Target, the tyrosine specific protein phosphatases domain-containing protein from unclassified Candidatus Sumerlaeota (possibly one domain of it): MLRNFRFLIKNELAGMGHPGDRHRLAETLCALRQEGIGAIVSLDEEGLPDDVVAQHGFVYRHYPIDDFCAPTLEQAGAFVRFVDEQLADGRAVVAHCWAGIGRTGTMLACYLIHRGQSAGEAQRKVRRLGGIESREQEQFLREFEQAWRNEPSGRTDPGDEPDRRVET

Binder, a 74-residue minibinder, as first designed: MSDDYEYTIELTDDDGNTHTLELDEIMVKHLKKRLKKGKLTKKTFKQYVNALNDNIKNAEDSFERFKEILKEIQ

Here is the predicted structure of the unmutated complex.
């Protein structure tokens, strides 16, 4: 029972809706394992019970974002670095919020920006997973693109280079 | 446990077809919170309904009825 589960990047990064309360969480976690997921990121205010997630063998992170809001630059930076770390360890990552749209779409788009896409290109690609919900989230993608290009430690892609052009 | 969902809501799409939305307590709580804050709009309603049941493309005519159903759920 994987609500709105889709890989943005095949076998590497996915988004989904909330995995369910404690009565259904174990079943959902087993299904995620079968999809090849090894790490889970919660983006909603409450997150998941850490003990249950760890008991099923997942690496877990919680970056709480208020409903309808954008993440902070610190949260988005931490998220994209975490994804890189998990992929280097051979673990596909799923991010979720409530419905798998909005906050999830925003963070997934941040990862695409981290990998060299423009904010506009990233926003278009996450529409297939339901996209983003608010103007604040949309404006944050442009803010993240600008901040990430100007931060020397933020570029981790082989072959990436500074992109000085603004995408509208 | 054989029941994965606490609530089943019937929704009629804009073409007159009847669909079901299956919601757990977490989803109902979240949707009611958005309704109270005035953040359940036609746009976000459309996105949520499609995320919950991708067979439903357009149900804007049912938006007001959906809000009434949410208010009735304890």
């Amino acid at each position: 029972m994987l609500r709105n589960f889709r890989f943005l990047i095949k076998n590497e990064l996915a988004g989904m809706g909330h995995p369910g309360d404690r009565h259904r969480l174990a079943e959902t976690l087993c299904a995620l394992r079968q999809e090849g997921i090894g790490a889970i990121v919660s983006l909603d205010e409450e997150g998941l019970p850490d003990d249950v997630v760890a008991q099923h063998g997942f690496v877990y992170r919680h970056y709480p974002i208020d409903d309808f809001c954008a993440p902070t630059l610190e949260q988005a930076g931490a998220f994209v670095r975490f994804v890189d770390e998990q992929l280097a360890d051979g673990r596909a990552v799923v991010a979720h919020c409530w419905a798998g749209i909005g906050r999830t779409g925003t963070m997934l788009a941040c990862y695409l920006i981290h990998r060299g896409q423009s904010a506009g290109e990233a926003q278009r690609k996450v529409r297939r997973l339901g996209g983003i919900e608010s103007r604040e989230q949309e404006q944050f993608l442009r803010e993240f693109e600008q901040a990430w290009r100007n931060e020397p430690s933020g570029r981790t892609d082989p072959g990436d280079e500074p992109d000085r052009r603004v995408e509208t | 446990m054989s029941d994965d969902y606490e609530y089943t809501i019937e929704l009629t799409d804009d073409d007159g077809n009847t669909h079901t939305l299956e919601l757990d307590e977490i989803m109902v709580k979240h949707l009611k919170k958005r309704l109270k804050k005035g953040k359940l709009t036609k746009k976000t309603f459309k996105q949520y309904v499609n995320a919950l049941n991708d067979n439903i493309k357009n149900a804007e005519d049912s938006f007001e009825r959906f809000k009434e159903i949410l208010k009735e759920i304890q």

Every structure and every binding outcome described here was computed; none was measured at the bench.

Protein tyrosine phosphatases remove phosphate from tyrosine using a loop that begins with a catalytic cysteine and ends with an arginine, here Cys97 to Arg103 of the target. The binder sat beside that loop, on a surface of mixed character. One side was charged: target Arg3 and Arg24 were positive, while target Asp21, Glu27, Asp67 and Glu133 were negative. The other was largely nonpolar, formed by target Phe68, Trp98, Ala99 and Ile101, with the backbone of Gly130 and Ile132 nearby.

In the starting design, the first parent, binder Asp24 lay in a loop and formed salt bridges with target Arg3 and Arg24. Binder Asp4 hydrogen-bonded to target Arg24 through its own backbone, and binder Tyr5 rested on target Met1. From the binder's first helix, Ile26 contacted target His18, Gly20 and Asp21, His30 lay against Trp98, and Arg34 paired with Asp67 and Glu133 while covering Phe68. Binder Lys39 and Thr44 also touched Phe68. In the second helix, binder Gln47 met Ile101 and hydrogen-bonded to the backbone of Gly130 and Ile132; Tyr48 lay on Ala99 and Ile101 and hydrogen-bonded to Glu133.

### Candidate 1: D4E/D24T/E25L

Given D4E/D24T/E25L, the model expected binding that was diminished relative to the parent, which was retained. All three replacements fell where the binder's first loops lead into helix 1. In the parent, Asp4 and Asp24 both engaged target Arg24, and Glu25 had no lasting contact. The candidate's placement was too uncertain for its new contacts to be read. Threonine carries no charge, so the loss of Asp24's salt bridges may have contributed, but the three changes were not separated.

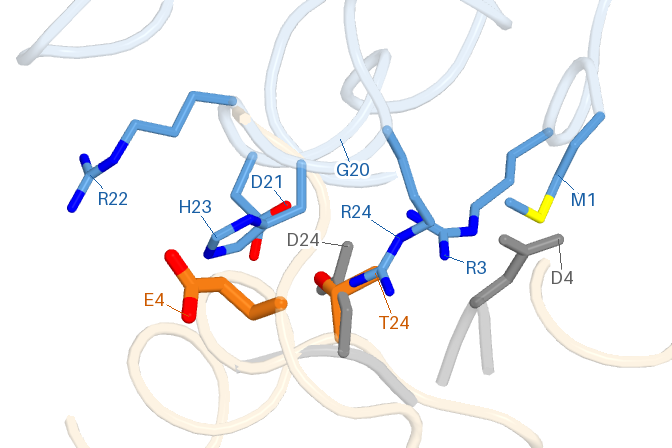
Close-up of D4E and D24T beside target Arg3, Asp21, His23 and Arg24, with the old side chains gray, the new ones orange and the target's residues blue. Only one of the repeated predictions is pictured each time, with dashes for its possible hydrogen bonds; the text follows the consensus of the predictions, so the two can differ.

### Candidate 2: D24S

Our model suggested that D24S hindered recognition of the target, and the parent stayed in place. This replacement was made alone. Asp24 had paired with target Arg3 and Arg24; serine is small and neutral and cannot form a salt bridge with either. That loss is the likeliest reason for the weaker prediction, although the model gave no dependable position for the new side chain.

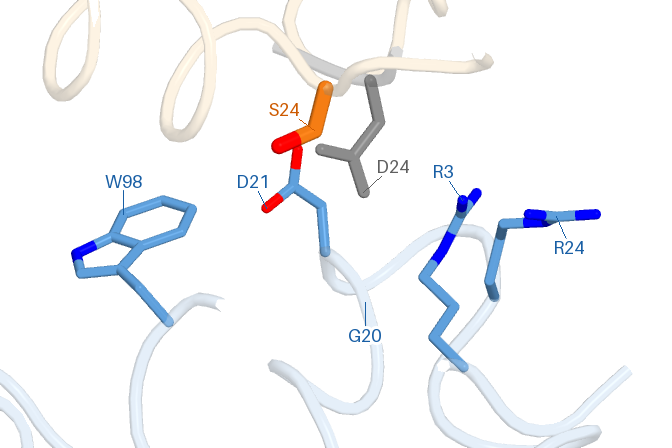
Close-up of D24S, with target Arg3, Asp21, Arg24 and Trp98 drawn.

### Candidate 3: D24S/I26F/Q47N

The D24S/I26F/Q47N substitution was predicted to reduce affinity for the target severely, and the parent was kept. D24S was already unfavorable by itself. Here it was joined by a larger, aromatic side chain at position 26, where Ile26 had contacted target His18, Gly20 and Asp21, and by a shorter amide at position 47, where Gln47 had reached Ile101 and the backbone of Gly130 and Ile132. The much larger drop suggests that I26F, Q47N or both added to the harm. Their shares cannot be divided, and the modelled pose was too unsure to show how.

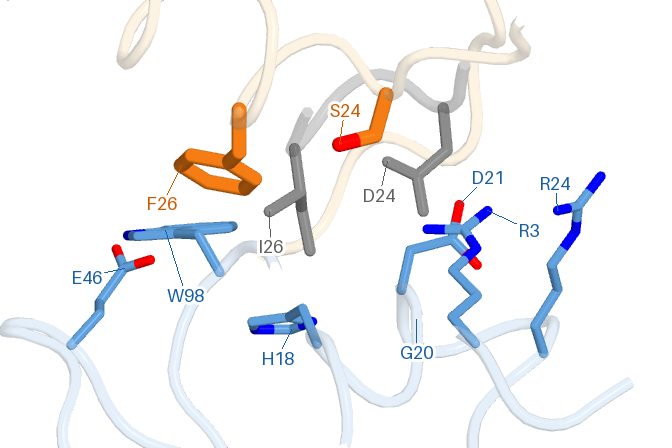
Close-up of I26F and D24S, with target Arg3, His18, Asp21, Arg24 and Trp98 among the residues drawn.

### Candidate 4: I26L

When I26L was introduced, what the model showed was tighter binding, and the candidate became the parent. Ile26 had touched target His18, Gly20 and Asp21; Leu26 instead met Asp21 and Trp98. Isoleucine and leucine are similar in size and equally nonpolar but branch differently, so the gain may come from leucine's better reach to the nonpolar Trp98. The neighborhood of target Arg24 also rearranged: binder Glu6 gained a salt bridge with it, while Asp4 lost its backbone hydrogen bond and Asp24 its salt bridge to that residue.

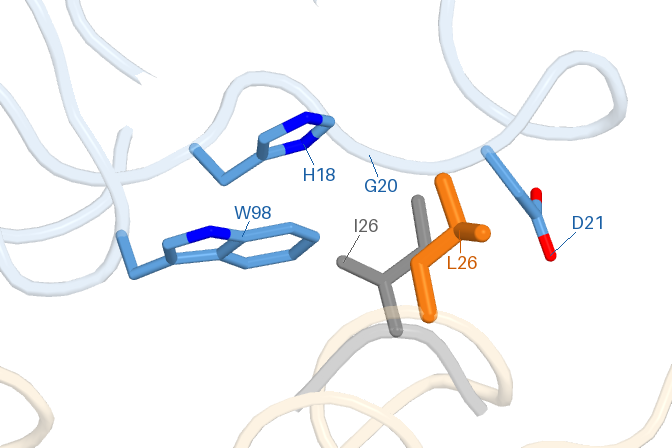
Close-up of I26L, with target His18, Gly20, Asp21 and Trp98 drawn.

### Candidate 5: D4F/M27E/Q47I

Computationally, the binder carrying D4F/M27E/Q47I bound favorably compared with the parent, and it took the parent's place. Asp4 had contacted target His23; Phe4 covered both His23 and Arg24. Met27 had rested on Trp98, whereas Glu27 formed salt bridges with target Arg3 and Arg24. Ile47 kept the contact with Ile101 and added Asn4. The pose shifted, bringing binder Tyr5 onto Arg24 with a hydrogen bond, while Glu6 and Asp24 gave up salt bridges and Thr44 left Phe68. A negative side chain between two arginines is a plausible source of the gain, but the three replacements were not tested apart.

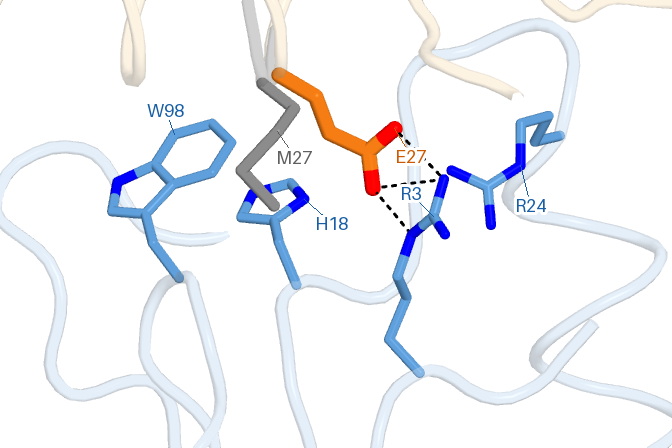
Close-up of M27E, with target Arg3, His18, Arg24 and Trp98 drawn.

### Candidate 6: K43S/I47Y

Given K43S/I47Y, the model expected binding that was greatly diminished, so the parent did not change. Both positions lie in helix 2. Lys43 had lain along target Ile101 and hydrogen-bonded to the backbone of Gly130; the much shorter Ser43 only grazed Ile101. Ile47 had touched Asn4 and Ile101, but the bulkier Tyr47 turned to Arg3 and Ala99. Both replacements weakened the hold on Ile101, which may explain the fall, though not which one mattered more. A new hydrogen bond from binder His30 to Trp98 did not rescue the prediction.

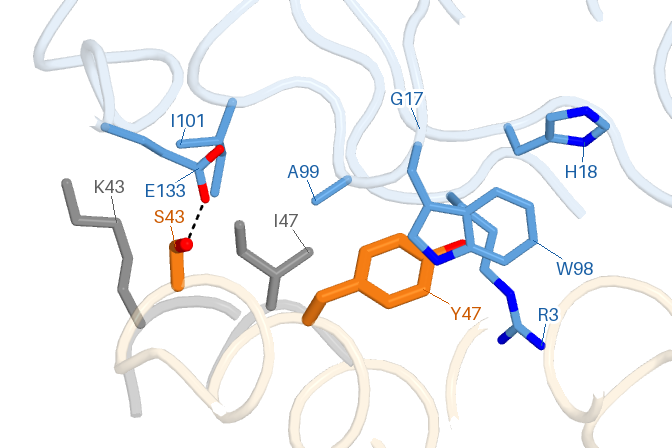
Close-up of I47Y and K43S, with target Arg3, Trp98, Ala99, Ile101 and Glu133 among the residues drawn.

### Candidate 7: D24N/H30R/K39W

Our model suggested that D24N/H30R/K39W hindered recognition of the target, and the parent was retained. Asp24 had been close to target Asp21 and paired with Arg24; Asn24 kept no lasting contact. Arg30 still lay against Trp98, as His30 had. Lys39 had covered Phe68, while Trp39 moved to Ile132, Glu133 and Ser134. The binder settled in a different pose, so the effects are entangled. The lost charge at position 24 is one reasonable suspect, since asparagine cannot form a salt bridge with Arg24.

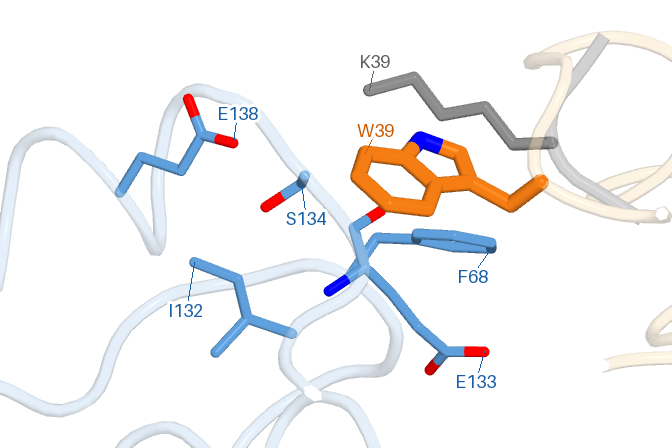
Close-up of K39W, with target Phe68, Ile132, Glu133 and Ser134 among the residues drawn and the old binder laid onto the new pose.

### Candidate 8: E25K/H30Y/N53P

The E25K/H30Y/N53P substitution was predicted to enhance affinity for the target, and it was carried forward as the parent. At the start of helix 1, Glu25 had scarcely met target Asp21; Lys25 hydrogen-bonded to Asp21 through its backbone. Tyr30 kept His30's contact with Trp98. Position 53, in a loop, touched nothing on the target before or after. Replacing a negative residue with a positive one near Asp21 offers a plausible electrostatic benefit, but the contribution of each replacement remains unknown.

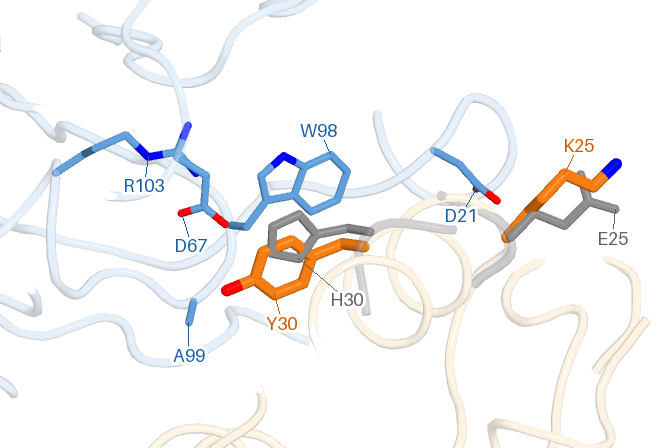
Close-up of H30Y and E25K, with target Asp21, Asp67, Trp98, Ala99 and Arg103 drawn.

### Candidate 9: L11V/K42P/K46L

When L11V/K42P/K46L was introduced, what the model showed was looser binding, and the parent was kept. Position 11 lies in a strand and positions 42 and 46 in helix 2; none had a lasting target contact with either side chain. The one recorded loss at the interface was the backbone hydrogen bond from binder Lys25 to Asp21. Contacts therefore explain little. An indirect effect on the binder's own fold is possible, as proline often disturbs helices, but this remains a guess.

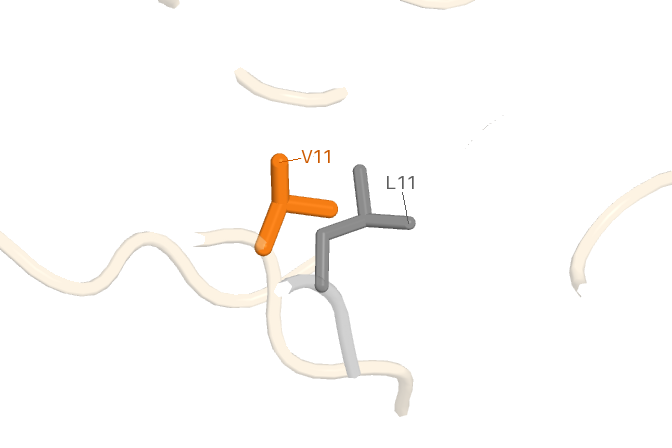
Close-up of L11V, with the old binder laid onto the new pose and no target residue near enough to be drawn.

### Candidate 10: D15N

Computationally, the binder carrying D15N bound comparably to the parent, which stayed as it was. Position 15 sits in a loop away from the target, and neither aspartate nor asparagine made a lasting contact. The replacement removed a negative charge while nearly preserving size. With no partner for that charge at the interface, little change is unsurprising.

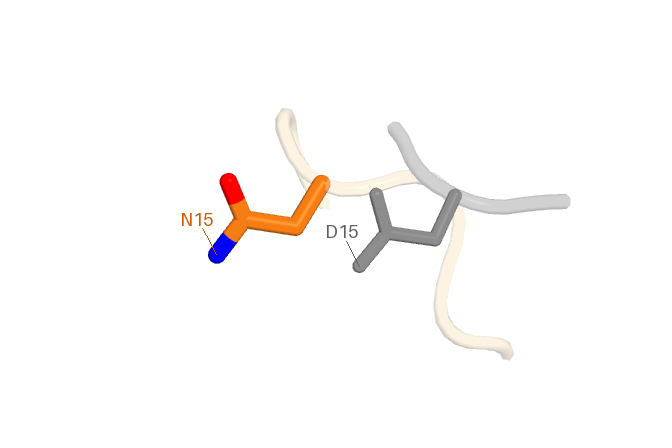
Close-up of D15N, with no target residue near enough to be drawn.

### Candidate 11: L11V/N50D

Given L11V/N50D, the model expected binding that was diminished, and the parent was retained. Neither the strand position 11 nor the loop position 50 touched the target before or after. Binder Lys25 again lost its backbone hydrogen bond to Asp21. Valine is smaller than leucine, so L11V may have loosened the binder internally, but the contacts do not establish this, and N50D was changed at the same time.

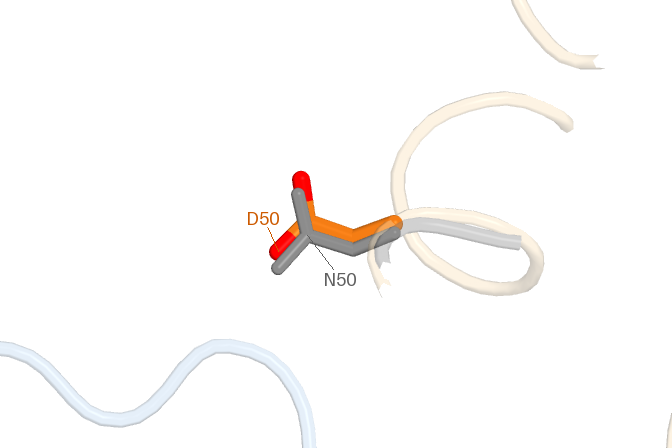
Close-up of N50D, with no target residue near enough to be drawn.

### Candidate 12: N50D/S62A/E72K

Our model suggested that N50D/S62A/E72K did not noticeably affect recognition of the target, and the parent remained. Asp50 only brushed target Arg6, while positions 62 and 72, both in helix 4, had no lasting contact with either side chain. The result suggests that N50D is not very costly, unless its companions offset it. That shifts some suspicion for the previous candidate onto L11V, without proving it.

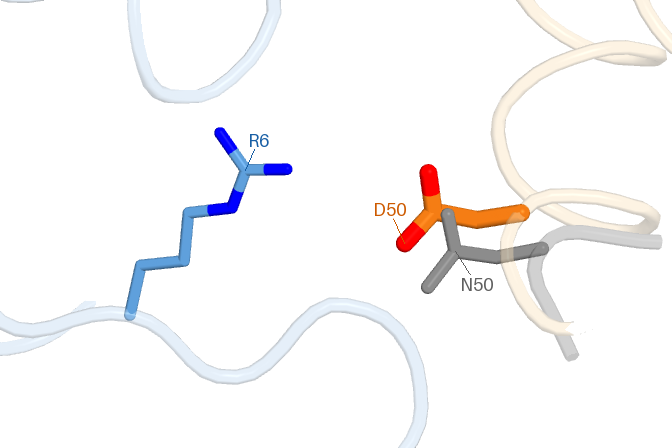
Close-up of N50D, with target Arg6 drawn.

### Candidate 13: T44L/V49A

The T44L/V49A substitution was predicted to enhance affinity for the target, and the candidate became the parent. Both positions are in helix 2. Thr44 had lightly touched target Ala99, Ile101 and Glu133; Leu44 kept only light contact with Ala99 and Ile101. Position 49 met nothing before or after. Binder Tyr30 now also reached Ala99. Nonpolar leucine suits Ala99 and Ile101 better than threonine does, a possible reason for the gain, though V49A was not tested separately.

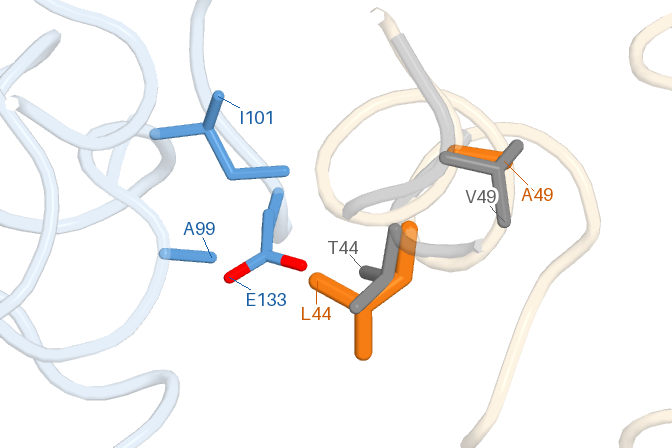
Close-up of T44L and V49A, with target Ala99, Ile101 and Glu133 drawn.

### Candidate 14: Y30N/R34Y/Y48F

When Y30N/R34Y/Y48F was introduced, what the model showed was looser binding, and the parent was kept. Asn30 held Trp98 but lost Ala99. Arg34 had bridged to Asp67 and Glu133 and covered Phe68; Tyr34 hydrogen-bonded to Asp67 and touched Phe68 and Trp98. Phe48 stayed on Arg3 and gained Trp98, but lost Tyr48's hydrogen bond to the backbone of Trp98. The missing positive charge opposite two acids may have hurt, but the replacements came together.

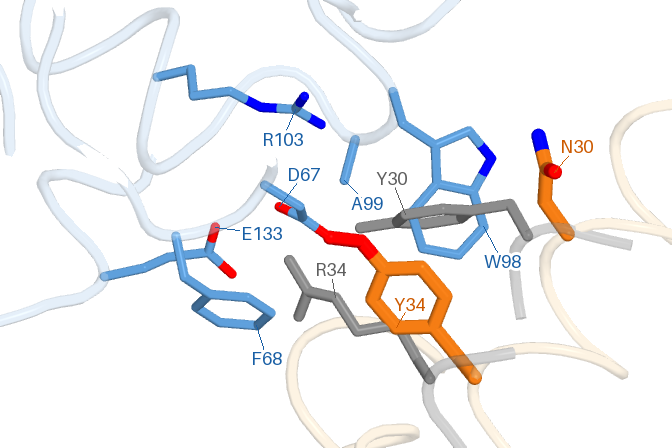
Close-up of R34Y and Y30N, with target Asp67, Phe68, Trp98, Ala99 and Glu133 among the residues drawn.

### Candidate 15: Y30L

Computationally, the binder carrying Y30L bound unfavorably compared with the parent, which was retained. Here position 30 was changed alone. Tyr30 had covered target Trp98 and Ala99; Leu30 kept only Trp98. Elsewhere, Lys25 lost its backbone hydrogen bond to Asp21, and Tyr48 its hydrogen bond to the backbone of Trp98. Leucine is smaller and has no aromatic ring, which probably made it a poorer cover for this surface.

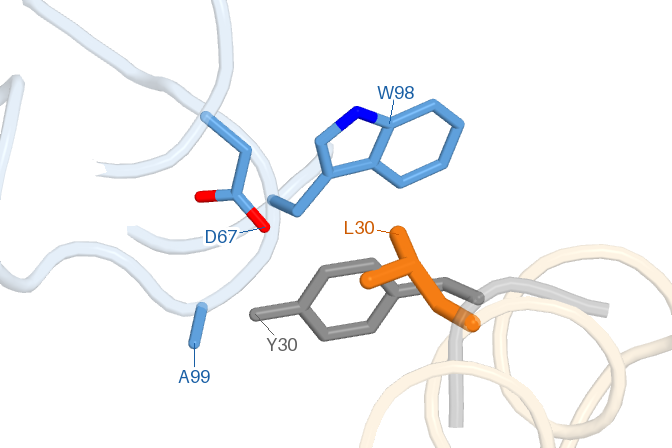
Close-up of Y30L, with target Asp67, Trp98 and Ala99 drawn.

### Candidate 16: F4Q/Y5Q/Y48W

Given F4Q/Y5Q/Y48W, the model expected binding that was diminished, and the parent did not change. Phe4 had covered target His23 and Arg24, but Gln4 kept no lasting contact. Tyr5 had engaged Arg24; Gln5 turned to His23. Trp48 stayed on Arg3 and gained Ala99, at the cost of Tyr48's hydrogen bond to the backbone of Trp98. Losing two aromatic side chains near Arg24 may have weakened that edge, though Y48W cannot be excluded as a cause.

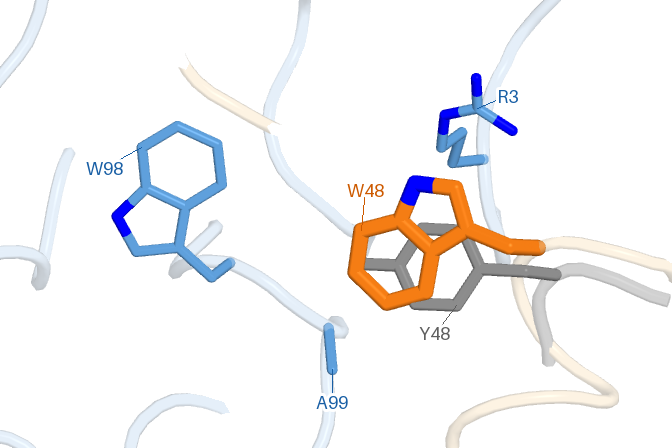
Close-up of Y48W, with target Arg3, Trp98 and Ala99 drawn.

### Candidate 17: S2R/E27G/I47V

Our model suggested that S2R/E27G/I47V strongly hindered recognition of the target, and the parent was kept. Arg2 only brushed target Glu27. Binder Glu27 had formed salt bridges with target Arg3 and Arg24; Gly27 has no side chain with which to do so. Val47 retained Asn4 and Ile101 and added Ala99. Binder Asp24 also lost its contacts with Asp21. The missing negative charge at position 27 is the most evident loss, but the three replacements were not separated.

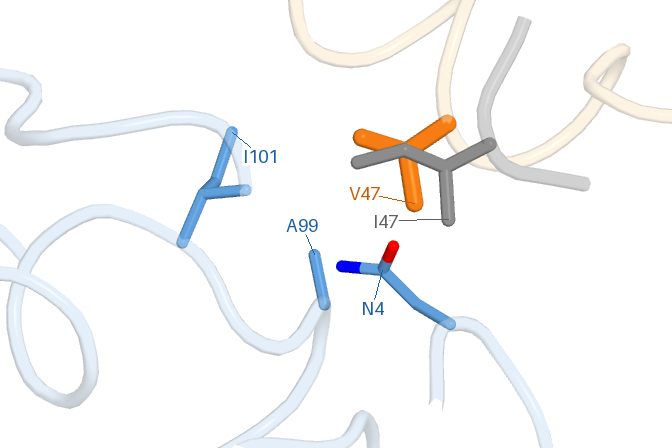
Close-up of I47V, with target Asn4, Ala99 and Ile101 drawn.

### The best design

The best design overall was candidate 13, predicted to bind far better than the starting design. It carried D4F/E25K/I26L/M27E/H30Y/T44L/Q47I/V49A/N53P, and its modelled interface was well defined.

Final binder: MSDFYEYTIELTDDDGNTHTLELDKLEVKYLKKRLKKGKLTKKLFKIYANALPDNIKNAEDSFERFKEILKEIQ

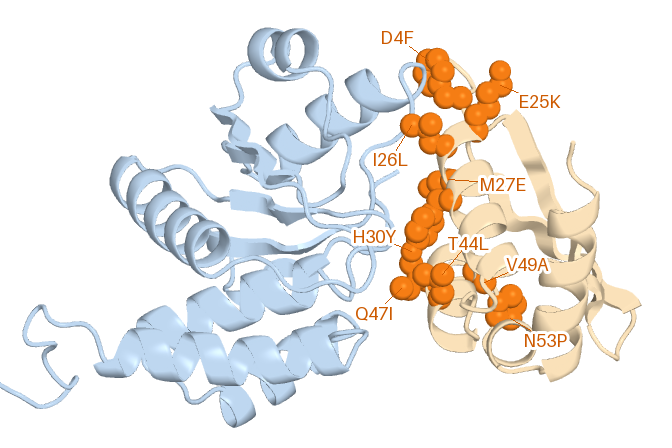
The whole final complex, with the target pale blue, the binder pale orange and the side chains that differ from the start shown as orange spheres.

### What this target wants from a binder

The predictions favored negative side chains facing target Arg3 and Arg24. Aspartate at binder position 24 had the firmest support: serine alone was unfavorable there, and threonine and asparagine appeared only in weaker candidates. Glutamate at position 27 entered with a gain, and glycine there accompanied a large loss, both in company. Around the same arginine, aromatic residues at positions 4 and 5 looked preferable to glutamine, again without a separate test.

Against Trp98 and its neighbors, the model favored leucine at position 26, which improved on isoleucine by itself, and tyrosine at position 30, which outperformed leucine in a direct comparison. Arginine at position 34 suited Asp67, Glu133 and Phe68; tyrosine there belonged to a weaker group. Toward Ile101, the better designs had isoleucine at position 47 and lysine at position 43, whose long side chain also reached the backbone of Gly130. Leucine at position 44 and tyrosine at position 48 were also part of the best design, with less certain individual value.

The predictions advise against neutralizing Asp24 or trimming Tyr30. With less certainty, they also caution against removing Glu27, shortening Lys43 or placing tyrosine at position 47. Distance from the target was no guarantee of freedom: D15N was tolerated, but both candidates containing L11V weakened, for reasons the contacts did not reveal.